Nanobody design against a Pleurocapsales PIN domain protein

The target was a PIN domain-containing protein from Pleurocapsales, and the sequence used may represent just one domain of it. The binding site lay mostly on helices and their adjoining loops, where a group of hydrophobic side chains sat alongside polar and charged ones. The binder was a nanobody (VHH) of 123 residues. All structures and binding effects here were predicted, not measured, and may be mistaken.

Target sequence: MKYLLDTHSLLWAVFEPDKLSTKAQKIISDQNNIICVSLISLWEISIKQNIGRLDIPKGFFEVVREGGFEMLSLTIPQIQQYRTLPLHHRDPFDRILVVQARQQKLILITRDSEISKYDVKIVKA

Starting nanobody sequence: QVQLVESGGGLVQAGGSLRLSCAASGFTSSIITMGWYRQAPGKEREFVAAIVRESGITYYADSVKGRFTISRDNAKNTVYLQMNSLKPEDTAVYYCAVRLGVILFSVDAMDYWGQGTQVTVSS

This is the structural model for those sequences.
Amino acid sequence: MKYLLDTHSLLWAVFEPDKLSTKAQKIISDQNNIICVSLISLWEISIKQNIGRLDIPKGFFEVVREGGFEMLSLTIPQIQQYRTLPLHHRDPFDRILVVQARQQKLILITRDSEISKYDVKIVKA
Amino acid sequence: QVQLVESGGGLVQAGGSLRLSCAASGFTSSIITMGWYRQAPGKEREFVAAIVRESGITYYADSVKGRFTISRDNAKNTVYLQMNSLKPEDTAVYYCAVRLGVILFSVDAMDYWGQGTQVTVSS
Repeated sequence: MKYLLDTHSLLWAVFEPDKLSTKAQKIISDQNNIICVSLISLWEISIKQNIGRLDIPKGFFEVVREGGFEMLSLTIPQIQQYRTLPLHHRDPFDRILVVQARQQKLILITRDSEISKYDVKIVKA
Repeated sequence: QVQLVESGGGLVQAGGSLRLSCAASGFTSSIITMGWYRQAPGKEREFVAAIVRESGITYYADSVKGRFTISRDNAKNTVYLQMNSLKPEDTAVYYCAVRLGVILFSVDAMDYWGQGTQVTVSS
């Protein structure tokens, strides 16, 4: 099965795995699953570091790159689909992750209950 | 066959030091991380330290930061744990473990375990 971590779930997986639900931990640890990380999440983290809202240890981006994740880039079709996404959620980073998960048929790992309003499969983080 | 062989455990007085080694062999898939975990009597196994094999970036449990140092020798497929300023609460069986999947340091995420080496710190 293919899964997509949202930004908070990625941070928890790398730094605070005990904060992930038992189900999410089991899914992420299973080698038969493909765990995806979007470059959009890395960009959001970089923005939060720039504005002082997030303190991340040095080398985090190298850890993610080398961490066995499948990295997802943003595509033009995804940008085009974004404009038609209903406004259940206002965070542009989370909204683009929903688009990526729908287009690539990924199960989104998230704790955000607003995401369940979209036509996307979720696992609670 | 896949093997993880720990060595370097023993009895030491509080404030002393030990160096643990773990040699990995028989792996056909790439090792993503190598790490050390410990289990004290009556307690659950817990994370101590890990190293990303390729980059050498390290992680530590809060309880050992500043006292323990993990390192690796990729040519020998070996990971080390230098344990300084040892305390009686560090007494445990120390296990080497490897992760072949995505980075996750929880006990349940580890793919292979060594047999463990006893570390006993007397007061």

Residues are numbered sequentially along each chain, without an antibody numbering scheme. In the starting design, Ile32 of CDR1 rested against target Gly67. In CDR2, Glu54 and Ser55 met target Glu66, while Ile57 and Tyr59 together covered target Val14, Phe15, Gly59 and Val63. CDR3 laid Val102, Ile103 and Leu104 across a largely nonpolar surface that included target Ala13, Ile28, Ile35, Val63 and Phe69, and made hydrogen bonds through Arg99 and Asp111. Each variant was built on and compared with the baseline, meaning the best design up to that point.

Arg99→Glu, in CDR3, made the nanobody far less likely to bind, by the model. The arginine had hydrogen-bonded to the backbone of target Ile28 and Ser29 and lain against Ser29. Glutamate is shorter, has the opposite charge and cannot donate hydrogen bonds to backbone carbonyls, which probably explained the loss. The variant could not be placed reliably on the target, so its contacts were unknown, and the starting design remained the baseline.

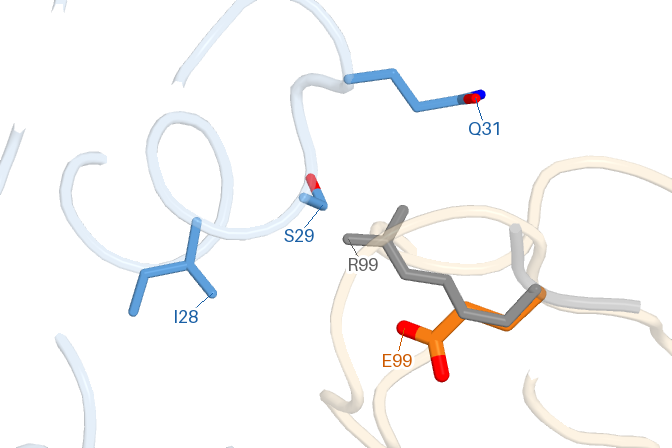
Arg99→Glu beside target Ile28, Ser29 and Gln31, with the old side chain in gray, the new one in orange and the target's residues in blue. These views use one predicted model apiece and draw its polar contacts as dashes; only those that persist from model to model count as bonds in the text.

With Arg99→Phe, predicted binding was reduced, and the mutation was dropped. A phenyl ring offers bulk for packing but has no group to replace the arginine's hydrogen bonds to the target backbone. This suggested that size alone was insufficient, although no dependable bound structure emerged to show where the ring went.

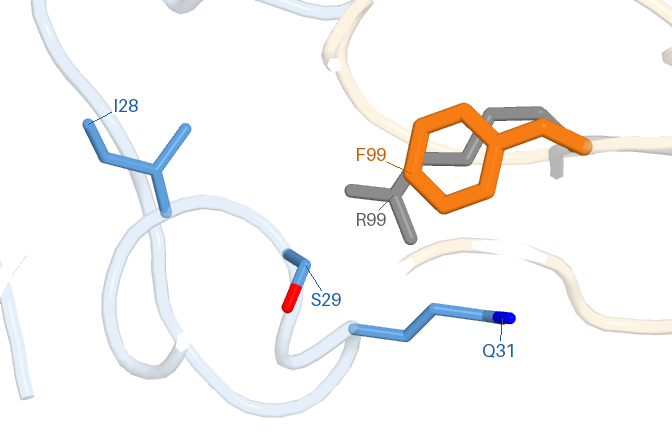
Arg99→Phe with target Ile28, Ser29 and Gln31.

Ser55→Asp + Tyr59→Val + Gly101→Gln, spanning CDR2 and CDR3, reduced predicted binding and was not kept. In the baseline, Ser55 hydrogen-bonded to target Glu66, Tyr59 sat on target Val14, Phe15 and Val63, and Gly101 only grazed target Gln31 and Gly67. Aspartate may have been repelled by Glu66, valine may have been too small to cover the hydrophobic patch, and glutamine may have crowded or stiffened CDR3. The variant's placement was uncertain, and the three effects could not be separated.

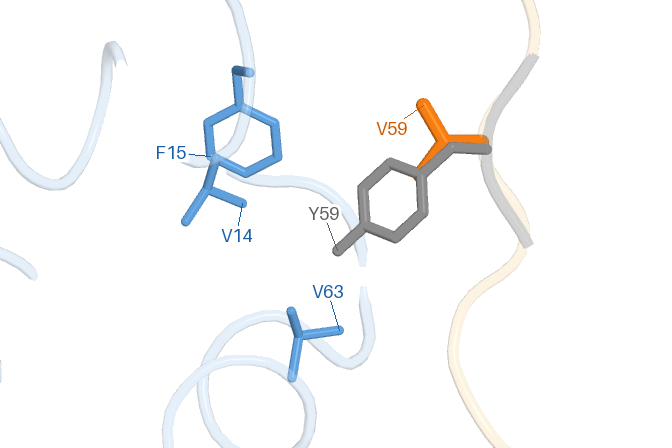
Tyr59→Val near target Val14, Phe15 and Val63, with the variant laid onto the earlier design's pose.

Val52→Thr, in CDR2, improved predicted binding. Valine had made only glancing contact with target Val63 and Glu66. Threonine has nearly the same shape but carries a hydroxyl in place of a methyl, and it both hydrogen-bonded to Glu66 and packed against it. Elsewhere, binder Ile103 gained contact with target Phe69, and the negative charge of binder Glu54 came close to that of Glu66. The new contacts apparently outweighed any repulsion, and this variant became the baseline.

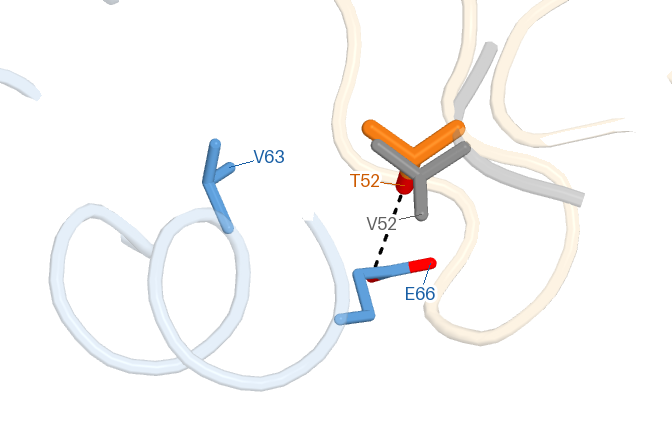
Val52→Thr with target Val63 and Glu66.

After Ile103→Phe in CDR3, the design was more likely to bind, by the model. Phenylalanine kept the isoleucine's contacts with target Val63, Gly67 and Phe69, including the main-chain hydrogen bond to Gly67, and also reached target Val14. The larger ring probably filled this hydrophobic surface more fully. Nearby, binder Ser106 took over from Leu104 in touching target Pro17. Phe103 was carried forward.

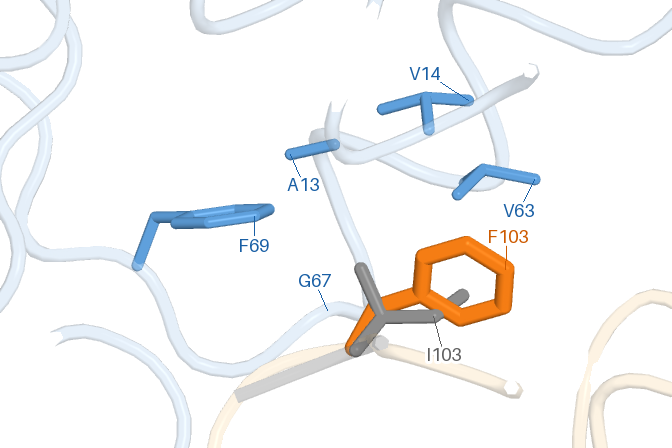
Ile103→Phe among target Ala13, Val14, Val63, Gly67 and Phe69.

Arg99→Asn greatly reduced predicted binding. Where arginine had bonded to the backbone of target Ile28 and Ser29, asparagine made no consistent contact, and binder Phe103 also lost its hold on target Phe69. Asparagine can donate hydrogen bonds, but it is neutral and was probably too short to span the gap. The baseline kept its arginine.

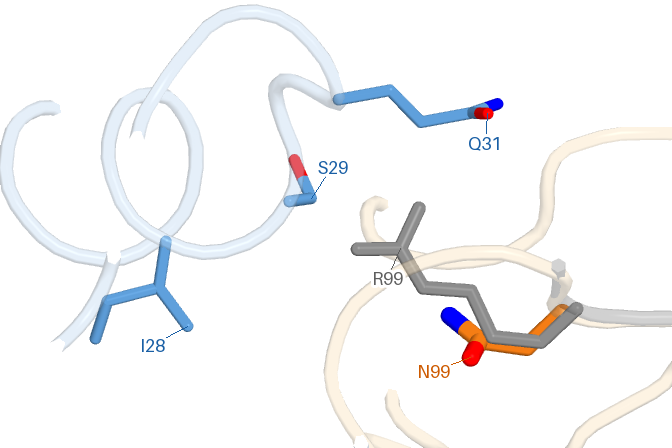
Arg99→Asn with target Ile28, Ser29 and Gln31.

Tyr59→Phe, in CDR2, improved predicted binding and entered the baseline. The ring lay on target Val14, Phe15 and Val63 both before and after, so the contacts did not explain the gain. One possibility was that removing the hydroxyl avoided the cost of holding a polar group against a nonpolar patch.

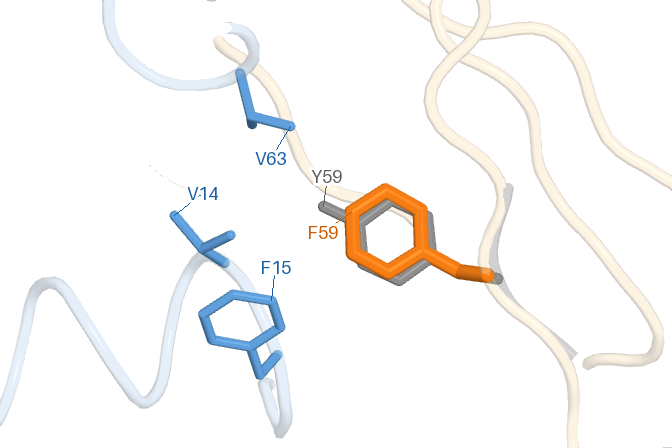
Tyr59→Phe against target Val14, Phe15 and Val63.

The Arg99→His variant was much less likely to bind, by the model, and was set aside. Histidine still touched target Ser29 but made none of the arginine's hydrogen bonds to the backbone there. Packing was also lost between binder Ser55 and target Glu62, and between binder Phe103 and target Phe69. Merely touching this part of the target appeared to be a poor substitute for bonding to it.

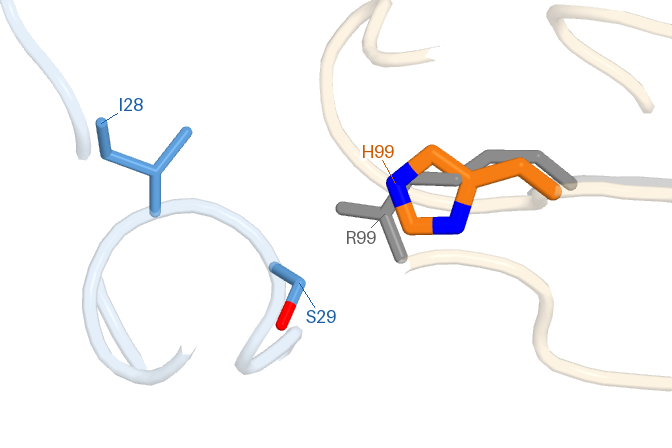
Arg99→His with target Ile28 and Ser29.

Asp111→Arg, toward the end of CDR3, sharply reduced predicted binding. The aspartate had hydrogen-bonded to target Gln31, and the variant had no trustworthy bound arrangement to compare. Replacing a short, negative acceptor with a long, positive donor may have broken that bond or disturbed the loop. The mutation was discarded.

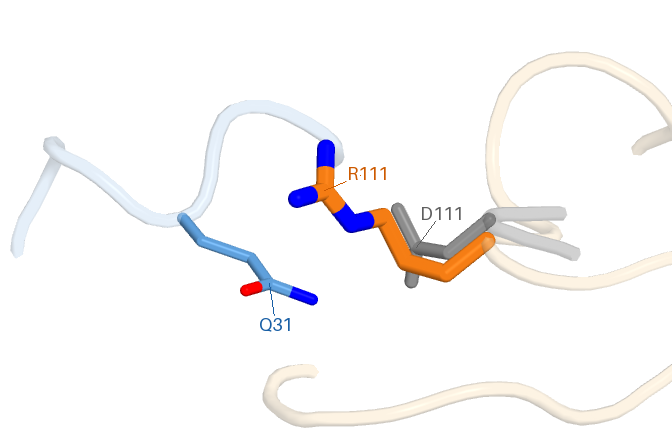
Asp111→Arg beside target Gln31.

With Asp111→Leu, predicted binding was also greatly reduced, so Asp111 stayed. Leucine is closer to aspartate in size, but its side chain cannot hydrogen-bond to target Gln31. Again the complex could not be modelled with confidence. Taken together, the two substitutions pointed to loss of the carboxylate as the likely problem, beyond any effect of arginine's length or charge.

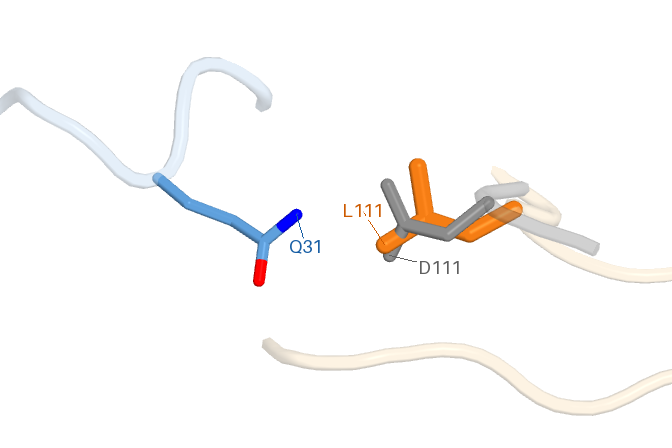
Asp111→Leu beside target Gln31.

Thr52→Tyr left the design far less likely to bind, by the model. Tyrosine gave up the threonine's contacts with target Glu66, instead bonding to the backbone of target Val14 and leaning on Val63. Binder Ile32 and Phe105 picked up contacts with target Glu66 and Asp18, respectively, but binder Ser55 lost its hydrogen bonds to Glu66 and its packing against target Glu62. The bulky ring seemed to have disrupted the CDR2 network around Glu66, at a cost the new contacts did not repay. Thr52 was retained.

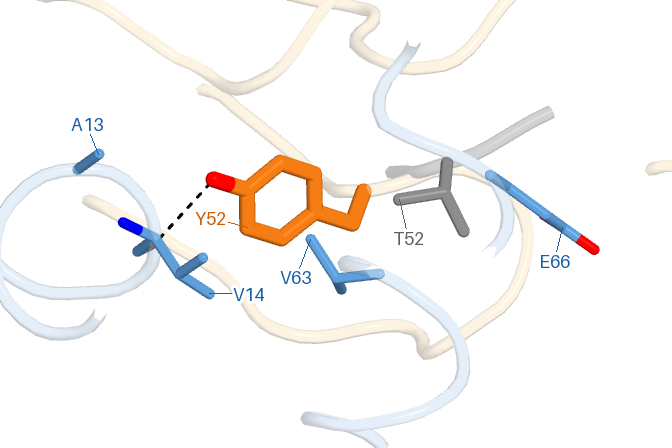
Thr52→Tyr among target Ala13, Val14, Val63 and Glu66.

Thr33→Ala + Ile57→Val + Phe105→Tyr, one mutation in each CDR, improved predicted binding, and all three were carried forward. Position 33 had no lasting contact with the target in either form. Val57 kept the isoleucine's contacts with target Gly59 and Val63 but no longer reached Glu62. Phe105 had rested on target Phe15 and Pro17, whereas tyrosine stayed on Pro17 and hydrogen-bonded to the Phe15 backbone.

Other CDR3 contacts changed too. Ser106 gained a hydrogen bond to target Gln25, Leu104 traded target Ser29 for Pro17, and Val102 and Phe103 lost contact with target Ile28 and Phe69, respectively. The added hydrogen bonds were a plausible source of the gain, but this variant alone could not assign it to any one mutation.

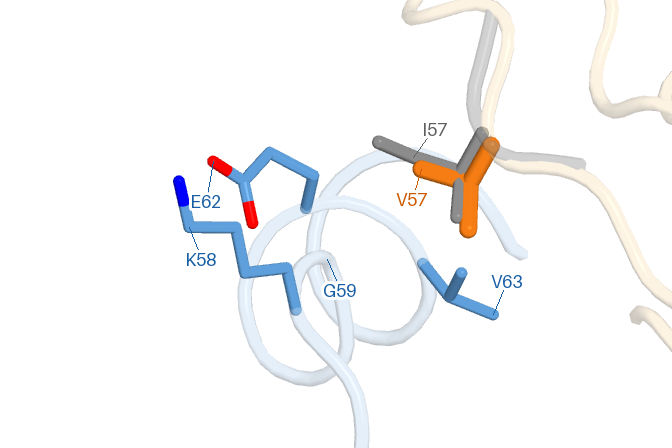
Ile57→Val with target Lys58, Gly59, Glu62 and Val63.

Glu54→Phe + Ser55→Thr + Val57→Pro, all in CDR2, greatly reduced predicted binding and was rejected. Despite its like charge, Glu54 had packed against target Glu66 and made a backbone hydrogen bond to it. Ser55 had bonded to target Arg65 and Glu66, and Val57 had lain on target Gly59 and Val63. No reliable placement was found for the variant. Proline's restricted backbone, threonine's extra methyl or phenylalanine's bulk could each have distorted the loop, outweighing any relief of charge repulsion.

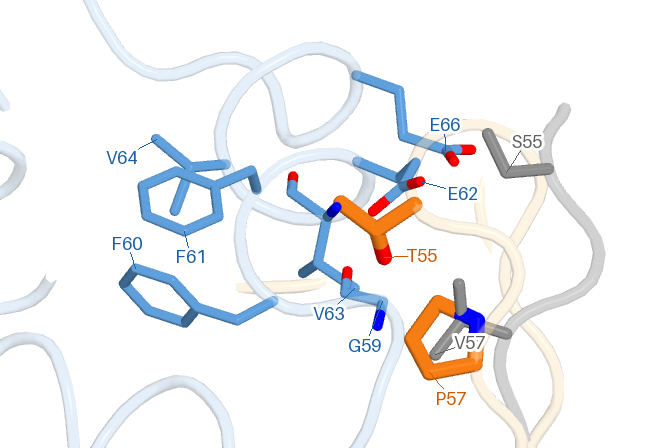
Ser55→Thr + Val57→Pro near target Gly59, Glu62, Val63 and Glu66, with the variant laid onto the earlier design's pose.

Asp108→Asn, in CDR3, left predicted binding essentially unchanged. Both side chains only brushed target Ser29, so removing the charge while keeping the shape probably mattered little at this peripheral position. The baseline stayed as it was.

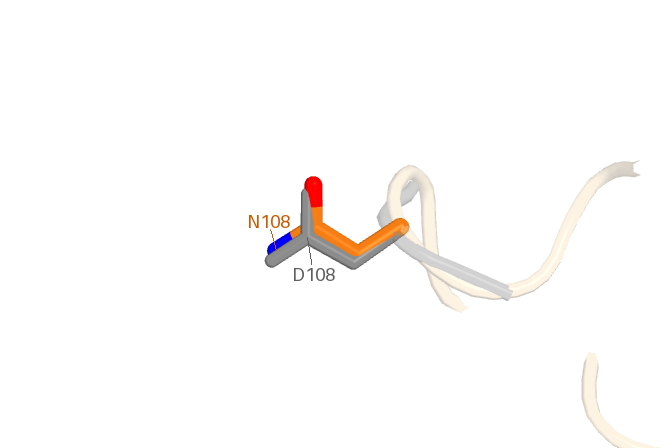
Asp108→Asn, with no target residue near enough to be drawn.

Tyr105→Phe reduced predicted binding. Without the hydroxyl, the hydrogen bond to the backbone of target Phe15 disappeared and the ring kept only faint contact with Pro17, although binder Leu104 gained contact with target Gln25. This reversal isolated one member of the earlier triple mutation and indicated that the tyrosine contributed, probably by anchoring its ring through that bond. It did not settle whether Ala33 or Val57 helped. Tyr105 was kept.

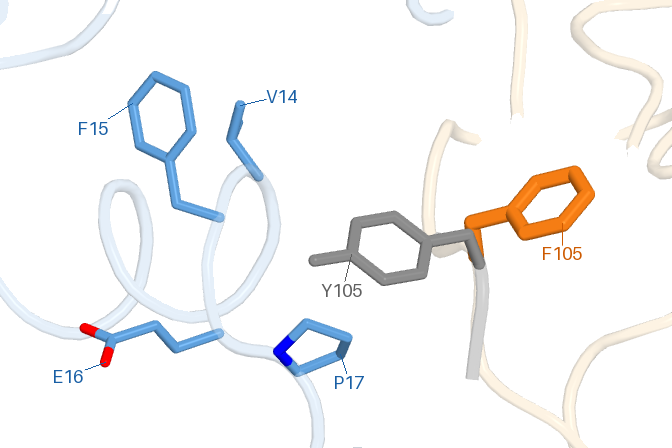
Tyr105→Phe with target Val14, Phe15, Glu16 and Pro17.

The best design overall carried Thr33→Ala + Val52→Thr + Ile57→Val + Tyr59→Phe + Ile103→Phe + Phe105→Tyr. By the model, it was far more likely to bind than the starting nanobody, and its interface was predicted with confidence.

Final nanobody sequence: QVQLVESGGGLVQAGGSLRLSCAASGFTSSIIAMGWYRQAPGKEREFVAAITRESGVTFYADSVKGRFTISRDNAKNTVYLQMNSLKPEDTAVYYCAVRLGVFLYSVDAMDYWGQGTQVTVSS

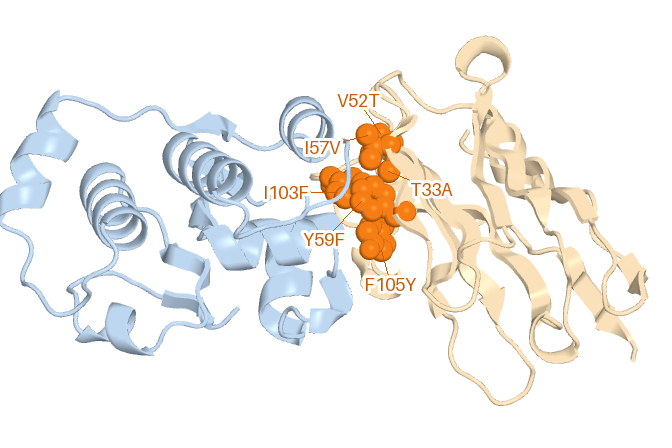
The whole final complex, with the target in pale blue, the binder in pale orange and the side chains that differ from the start as orange spheres.

Overall, the predictions favored a binder that covered the target's hydrophobic surface and held it with well-placed hydrogen bonds. Phenylalanines at binder positions 59 and 103 suited the patch around target Val14 and Val63, with Val57, Val102 and Leu104 supplying further nonpolar contact. Among the polar positions, the model preferred arginine at 99 to reach the backbone of target Ile28 and Ser29, aspartate at 111 for target Gln31, and tyrosine at 105 for the backbone of target Phe15. Target Glu66 was best met by a small hydroxyl-bearing side chain, threonine, at 52, accompanied by Ser55, which was never varied alone.

The predictions argued against replacing Arg99 with shorter, acidic or aromatic side chains, putting a basic or nonpolar residue at 111, adding a bulky ring at 52, or removing the hydroxyl at 105. Combined changes around Ser55 in CDR2 were also disfavored, whereas the charge at position 108 appeared dispensable.